# Redesigning a nanobody against an Oceanospirillaceae UPF0231 family protein

Target sequence: MDYRFFYNERQLPCARLSMDHEAFGLWLTDELGADTEQLSRLLQAITSLEQGQQTDFQWQGRDFLLRLTRDDAEVIALVLLQDHSLEELEGEDLEFYDAESFAACGLDDFKELLSEWQEFLLD

Starting nanobody, numbered sequentially along the chain: EVQLQASGGGFVQPGGSLRLSCAASGYNLSFFSMGWFRQAPGKEREFVSAISFTSDGTTYYADSVKGRFTISRDNSKNTVYLQMNSLRAEDTATYYCAPVIIVAPGITPDNVQYWGQGTQVTVSS

Predicted structure:
Amino acid sequence: MDYRFFYNERQLPCARLSMDHEAFGLWLTDELGADTEQLSRLLQAITSLEQGQQTDFQWQGRDFLLRLTRDDAEVIALVLLQDHSLEELEGEDLEFYDAESFAACGLDDFKELLSEWQEFLLD
Amino acid sequence: EVQLQASGGGFVQPGGSLRLSCAASGYNLSFFSMGWFRQAPGKEREFVSAISFTSDGTTYYADSVKGRFTISRDNSKNTVYLQMNSLRAEDTATYYCAPVIIVAPGITPDNVQYWGQGTQVTVSS
């Protein structure tokens, strides 16, 4: 995954990802942020998934649902889970909407992303 | 914001059966791992059963209800069920449904982000 971490004008940590992973950047920036306690809980959940101690993990934030399995990580905009939202946007189904509303990757790649975010926050 | 409603509670004799329902308005529950919890007066809320969001739909049960309770879901009705058989006096409680984090060796109420209204189950002694 291609990503850039930086601090904005208000000294808040931000993430920008590309190549159909933009929703992970939004989720890192707006949902997880600098919450190192939640970050530690996520990394522990990933370890439990890798060891087979756990079959899934989910975390509902303000605007996104995070879903993890042993194999995959997904970030899903909550608006997509409503009965009629995507159908109303079908005629304007641009790549940008999909990329900011949904992202998926392997669990290993997501673990690496969170580890790099953790290192960024410590710097 | 998922709004969850547990229903189907009532009064039942020991050895009887009840089926609880958990429905949501505005959201598709098939995206969530869902669980049932219960709380008796003066006790802490405890885990009862859960069903995973994965396609296999793996189910989990507290030891106290294994073999008597069955969790299921019907995605066409956007509903999760708890079939409770062989009910006992100690099953008397308010029952709640909620999205859950499934963590071995157990699922705990501490990771539930919000609680909806519960449904009362009373098993007469």
């Amino acid at each position: 995954m291609d990503y850039r971490f930086f601090y904005n004008e208000r000294q808040l940590p931000c993430a920008r990802l590309s190549m159909d992973h933009e929703a992970f950047g939004l989720w890192l920036t707006d949902e997880l942020g600098a919450d190192t306690e939640q970050l530690s809980r996520l990394l522990q959940a990933i370890t439990s998934l890798e060891q087979g101690q756990q079959t899934d993990f989910q975390w509902q934030g303000r605007d996104f649902l995070l879903r993890l399995t042993r194999d995959d990580a997904e970030v899903i905009a909550l608006v997509l889970l409503q009965d009629h939202s995507l159908e109303e946007l079908e005629g304007e189904d641009l790549e940008f909407y999909d990329a900011e509303s949904f992202a998926a990757c392997g669990l290993d790649d997501f673990k690496e992303l969170l580890s790099e975010w953790q290192e960024f926050l410590l710097d | 914001e998922v709004q969850l409603q547990a229903s189907g509670g009532g009064f039942v004799q020991p050895g009887g059966s009840l089926r609880l329902s958990c429905a949501a308005s505005g959201y598709n529950l098939s995206f969530f791992s869902m669980g049932w919890f219960r709380q008796a007066p003066g006790k802490e809320r405890e885990f009862v059963s859960a069903i995973s969001f994965t396609s296999d739909g793996t189910t989990y049960y507290a030891d106290s209800v294994k073999g008597r309770f069955t969790i299921s879901r019907d995605n066409s009705k956007n509903t999760v069920y708890l079939q409770m058989n062989s009910l006992r006096a100690e099953d008397t409680a308010t029952y709640y449904c909620a999205p859950v984090i499934i963590v071995a060796p157990g699922i705990t109420p501490d990771n539930v982000q919000y609680w909806g209204q519960g449904t009362q189950v009373t098993v007469s002694s």

The site centered on a target loop and strand running from Gln53 to Gln60, a second strand carrying Leu65 and Arg67, and a helix carrying Leu78 and Leu81. The nanobody's CDR1 reached the helix and strands, CDR2 gathered around target Asp56, and CDR3 lay along the loop and first strand. All structures and outcomes here are model predictions, untested at the bench.

## The Asp56 loop and its surroundings

The first design changed serine 33 to asparagine and serine 52 to tyrosine, and was predicted to be severely damaging. Both serines had hydrogen-bonded to target Asp56. Larger side chains may have crowded it, though no reliable binding pose emerged.

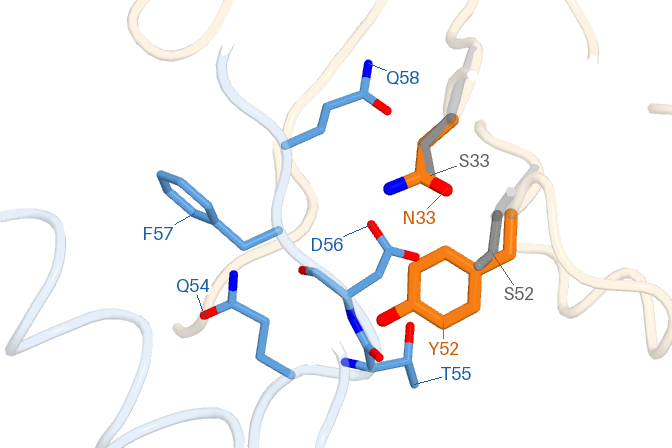
Serine 33 to asparagine and serine 52 to tyrosine, overlaid on the earlier pose near target Asp56 and Gln58, with old side chains gray, new ones orange and target residues blue. Throughout, dashed lines are the polar contacts of just the one model drawn; only those that persist from model to model count as bonds in the text.

Changing tyrosine 27 to tryptophan and valine 103 to glutamate was expected to reduce affinity sharply. The tyrosine had rested on target Leu78 and Gln82, and the valine on target Gln54. The new complex was too uncertain to separate added bulk from added charge.

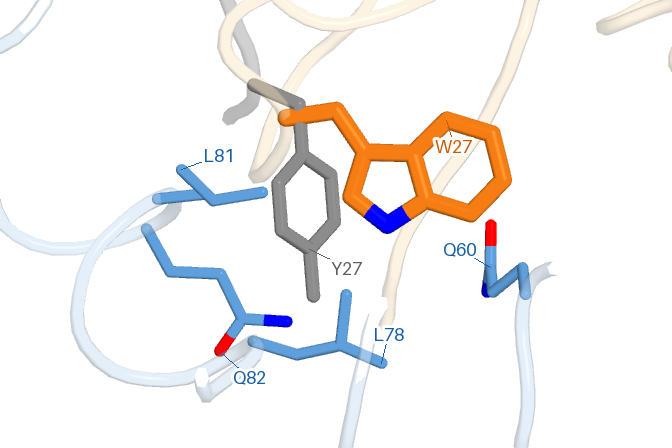
Tyrosine 27 to tryptophan near target Leu78, Leu81 and Gln82.

Glycine 57 to arginine, isoleucine 102 to glycine and glycine 106 to aspartate were together expected to enhance affinity greatly. Binder positions 57 and 106 made no lasting contact before or after. Gly102 gave up the isoleucine's packing on target Asp56 and hydrogen bond to Gln54, but its neighbors Ile101 and Val103 gained backbone-to-backbone hydrogen bonds with target Gln58 and Thr55. Glycine's flexibility may have let CDR3 pair with the target backbone, although no change was tested alone. All three were carried forward in the best design so far.

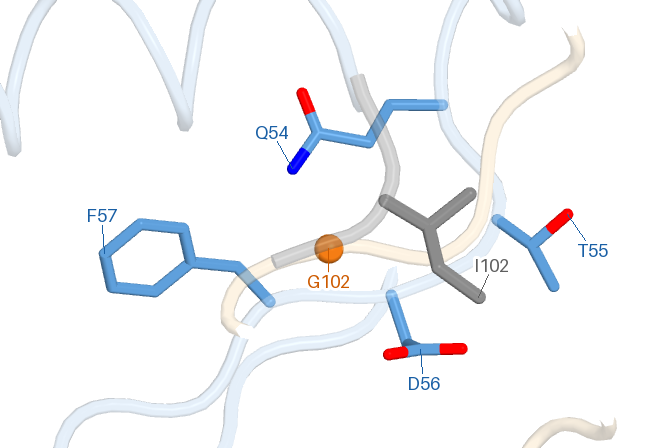
Isoleucine 102 to glycine beside target Gln54, Thr55, Asp56 and Phe57.

Trimming threonine 54 to serine and valine 100 to alanine was predicted to do major damage. Binder Thr54 had only grazed the target, and Ala100 kept the valine's backbone hydrogen bond to target Gln58. Yet the new backbone pairing at binder Ile101 and Val103 disappeared, suggesting an indirect effect on loop shape.

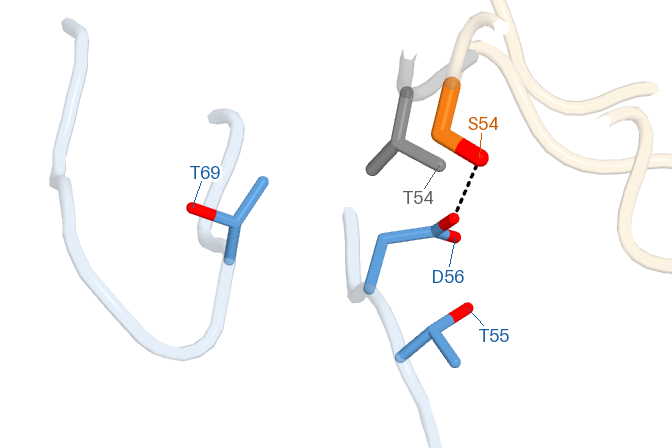
Threonine 54 to serine near target Thr55, Asp56 and Thr69.

With phenylalanine 32 to leucine and isoleucine 101 to valine, affinity was expected to fall. Binder Leu32 still met target Leu65 and Leu81 but lost Gln58, while Val101 lost both packing on target Phe57 and pairing with Gln58. The smaller side chains apparently filled the interface less well.

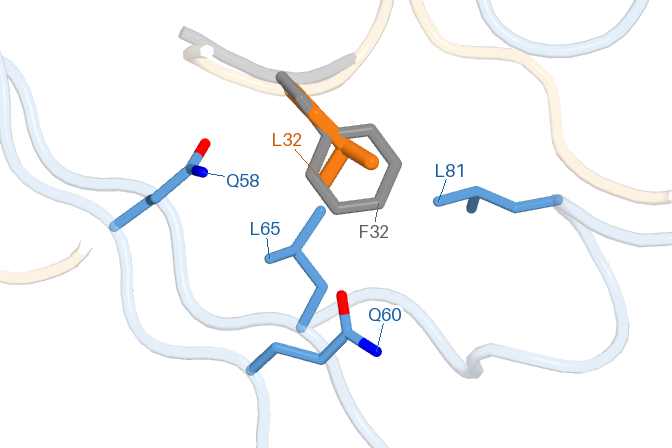
Phenylalanine 32 to leucine among target Gln58, Leu65 and Leu81.

## The hydroxyl contacts at Asp56 and Gln60

Serine 52 to tyrosine, now with tyrosine 114 to phenylalanine, was predicted to be highly damaging. Binder Tyr52 leaned on target Asp56 without the serine's hydrogen bond, and Phe114, lacking a hydroxyl, could only pack against target Gln60. CDR3 also lost backbone bonds to target Thr55 and Gln58.

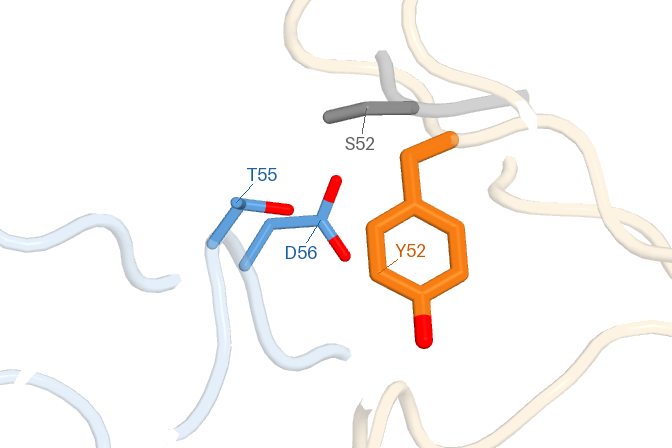
Serine 52 to tyrosine beside target Thr55 and Asp56.

For serine 52 to arginine, threonine 54 to tryptophan and tyrosine 114 to asparagine, a steep drop in affinity was expected. No dependable pose remained. Arginine could in principle pair with target Asp56, but it and the tryptophan may have been too bulky there, and asparagine removed the ring that had met target Gln60.

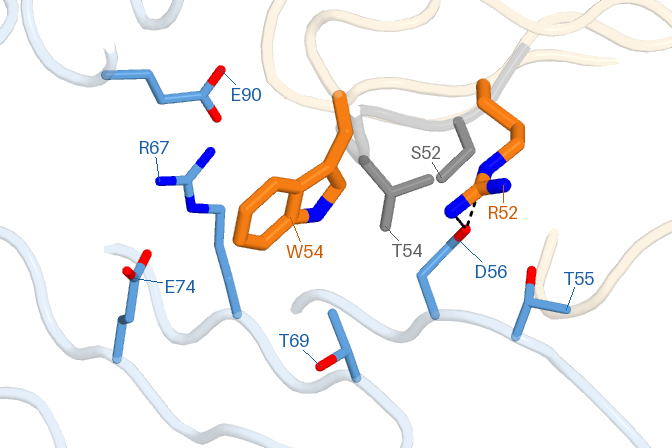
Serine 52 to arginine and threonine 54 to tryptophan near target Asp56, Arg67 and Thr69.

## The Leu81 helix and the Arg67 strand

Glycine 26 to asparagine with tyrosine 27 to phenylalanine was expected to reduce affinity substantially. Binder position 26 stayed marginal, and Phe27 merely brushed target Gln82, where tyrosine had packed. CDR3 lost backbone pairing too, a distant effect these local contacts did not explain.

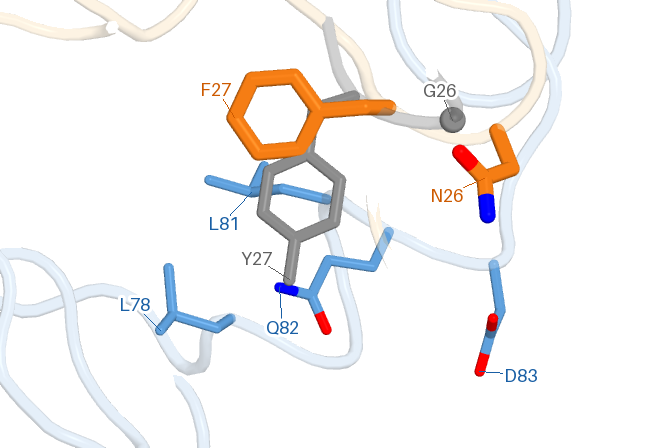
Glycine 26 to asparagine and tyrosine 27 to phenylalanine near target Leu81 and Gln82.

The next design combined phenylalanine 31 to proline, serine 33 to threonine and phenylalanine 53 to tryptophan, and was predicted to be very damaging. It could not be placed with confidence. Binder Phe31 had packed on target Ile76 and Leu81 and made a backbone hydrogen bond to Arg67. Proline may have distorted that arrangement, while the other changes enlarged residues touching target Asp56.

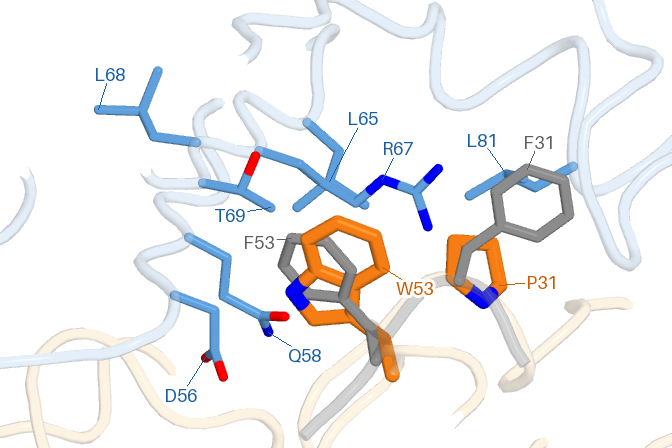
Phenylalanine 31 to proline and phenylalanine 53 to tryptophan near target Asp56, Arg67 and Leu81.

A large loss of affinity was expected from phenylalanine 31 to tryptophan, alanine 104 to leucine and glutamine 113 to asparagine. Binder Trp31 kept the old contacts and added packing on target Arg67. However, Leu104 scarcely reached target Gln54, and the shorter Asn113 lost target Trp59 and Gln60. CDR3's weakened backbone pairing suggested that the trouble lay in that loop.

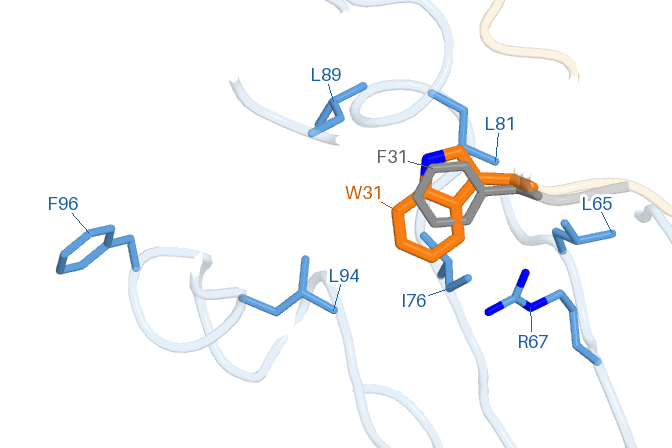
Phenylalanine 31 to tryptophan near target Arg67, Ile76 and Leu81.

Pairing phenylalanine 32 to leucine with phenylalanine 53 to tryptophan was predicted to be strongly damaging. Binder Leu32 again lost target Gln58, and Trp53 kept target Arg67 and Thr69 but left Asp56. CDR3's backbone bonds to target Thr55 and Gln58 went as well.

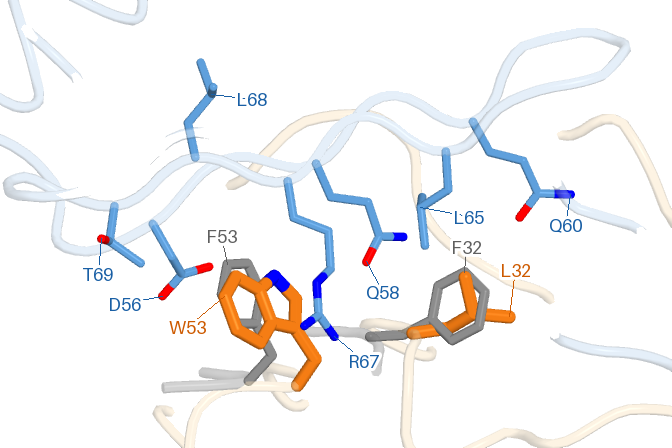
Phenylalanine 32 to leucine and phenylalanine 53 to tryptophan near target Asp56, Gln58 and Arg67.

Phenylalanine 32 to isoleucine plus isoleucine 101 to valine was expected to reduce affinity. Binder Ile32 lost target Leu81 and only skimmed Gln58 and Leu65, while Val101 held target Phe57 but lost the bond to Gln58. Like leucine, isoleucine seemed unable to span the aromatic ring's patch.

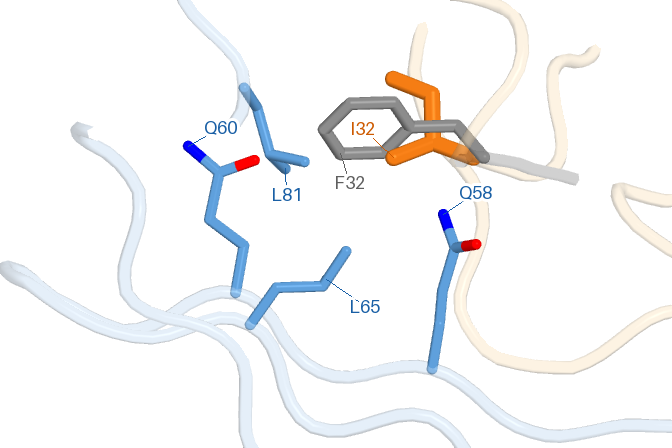
Phenylalanine 32 to isoleucine among target Gln58, Leu65 and Leu81.

Asparagine 28 to glutamine, phenylalanine 31 to arginine and phenylalanine 53 to leucine were predicted to do heavy damage. Binder Arg31 formed a salt bridge with target Glu74 but sat near the like charge of Arg67, a probable cost. Binder Gln28 lost the backbone bond to target Leu81, Leu53 packed only on target Arg67, and Ser52 let go of target Asp56.

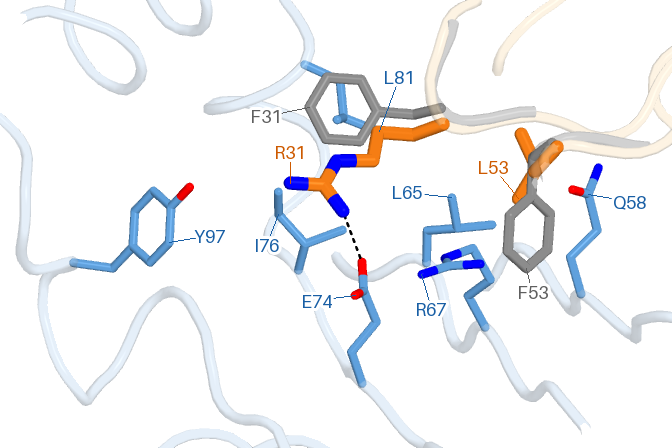
Phenylalanine 31 to arginine and phenylalanine 53 to leucine near target Arg67, Glu74 and Leu81.

## The rim and center of the site

Serine 52 to tyrosine, threonine 58 to glutamate and glutamine 113 to serine were expected to reduce affinity drastically. The old residues had contacted target Asp56, Thr55 and Gln60, respectively, and no credible pose survived. Glutamate's charge near target Asp56 may have compounded the loss of the serine.

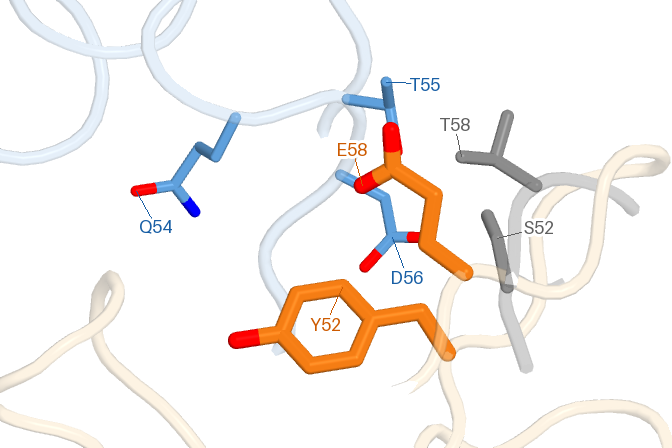
Serine 52 to tyrosine and threonine 58 to glutamate near target Thr55 and Asp56.

Changing glycine 26 to phenylalanine and serine 30 to arginine was predicted to be advantageous. Binder Ser30 had hardly touched target Arg67, whereas the long, positive Arg30 packed against target Glu90 and formed a salt bridge with it. Phe26 remained peripheral, although binder Tyr27 gained packing on target Leu78. The salt bridge was the likelier cause, but was not isolated. Both changes joined the best design so far.

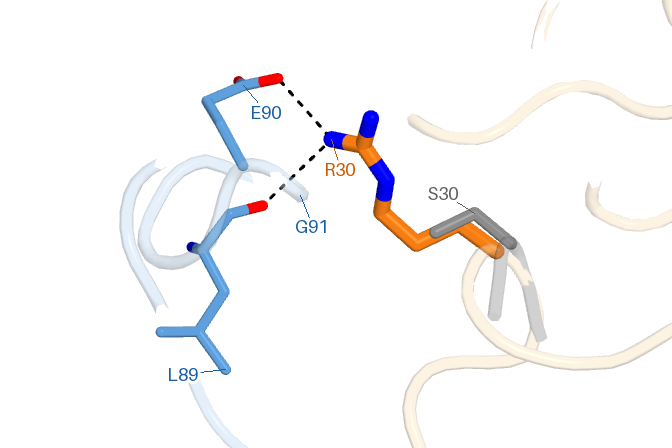
Serine 30 to arginine near target Leu89, Glu90 and Gly91.

Serine 33 to aspartate with tyrosine 114 to leucine was predicted to be severely damaging. The pose became unreliable. Aspartate would put a negative charge beside target Asp56, and leucine removed the ring resting on target Gln60.

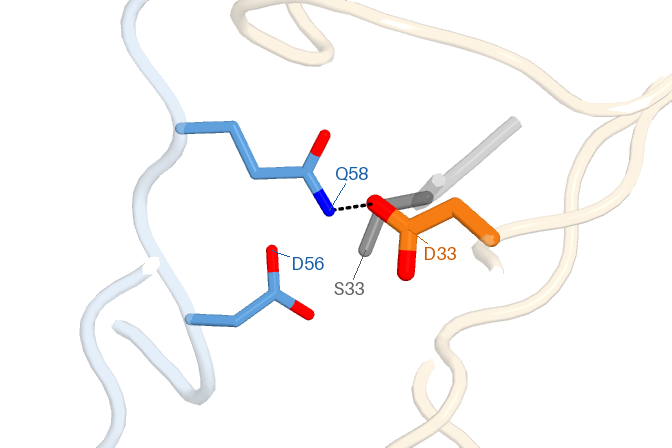
Serine 33 to aspartate beside target Asp56 and Gln58.

Affinity was expected to drop sharply with phenylalanine 32 to lysine and tyrosine 114 to leucine. Again the binder's position was uncertain. Besides the ring lost at target Gln60, lysine's charge probably suited the oily surface of target Leu65 and Leu81 poorly.

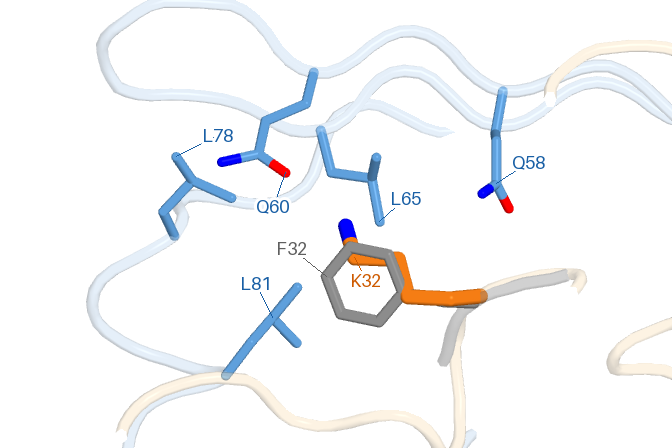
Phenylalanine 32 to lysine, overlaid on the earlier pose near target Gln58, Leu65 and Leu81.

Arginine 30 to leucine, proline 99 to leucine and valine 103 to tyrosine were predicted to be highly damaging. No trustworthy complex formed. Leucine could not make the salt bridge to target Glu90, and the other changes may have disturbed CDR3, where Val103 had lain against target Thr55 and Asp56.

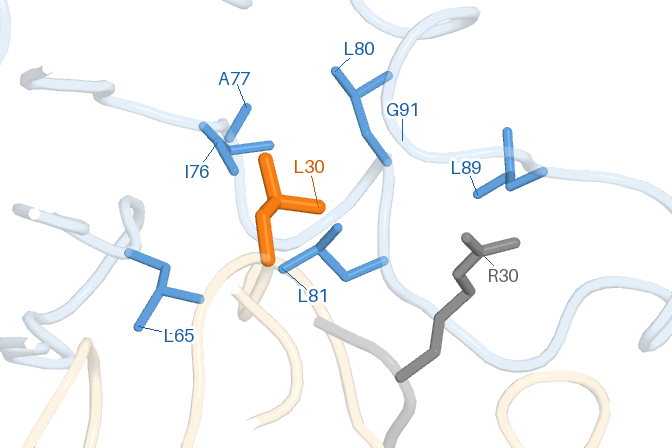
Arginine 30 to leucine, overlaid on the earlier pose near target Leu81, Leu89 and Gly91.

## What this target wants

The best design overall carried Phe26, Arg30, Arg57, Gly102 and Asp106. Its interface was modelled with confidence, and it was expected to bind far better than the starting nanobody.

Final sequence: EVQLQASGGGFVQPGGSLRLSCAASFYNLRFFSMGWFRQAPGKEREFVSAISFTSDRTTYYADSVKGRFTISRDNSKNTVYLQMNSLRAEDTATYYCAPVIGVAPDITPDNVQYWGQGTQVTVSS

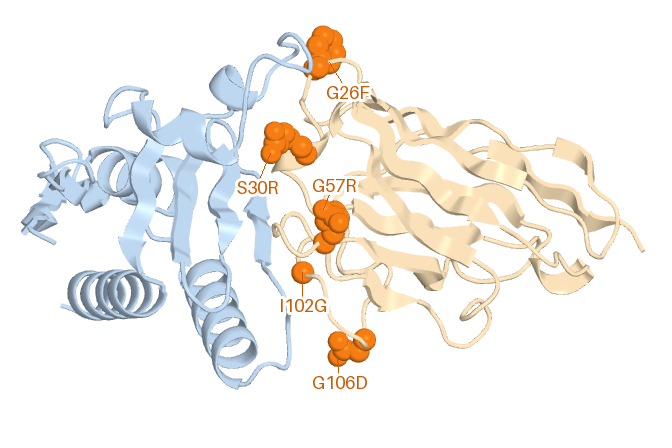
The final complex, with the target pale blue, the binder pale orange and side chains that differ from the start as orange spheres.

The predictions favored a CDR3 that paired its backbone with target Thr55, Asp56 and Gln58, with glycine at binder position 102 between hydrophobic Ile101 and Val103. They favored small hydroxyl side chains at binder 33 and 52 for target Asp56, and phenylalanines at 31, 32 and 53 over target Leu65, Arg67 and Leu81. At the edges, they favored binder Tyr27 and Asn28 on the helix, Gln113 and Tyr114 at target Gln60, and Arg30 reaching target Glu90.

They disfavored bulk or negative charge beside target Asp56, positive charge against target Arg67 or the leucine patch, and smaller replacements for the central rings. Since changes always came in groups, these preferences remained inferences. The most recurrent warning sign was loss of CDR3's backbone pairing, even after changes elsewhere in the binder.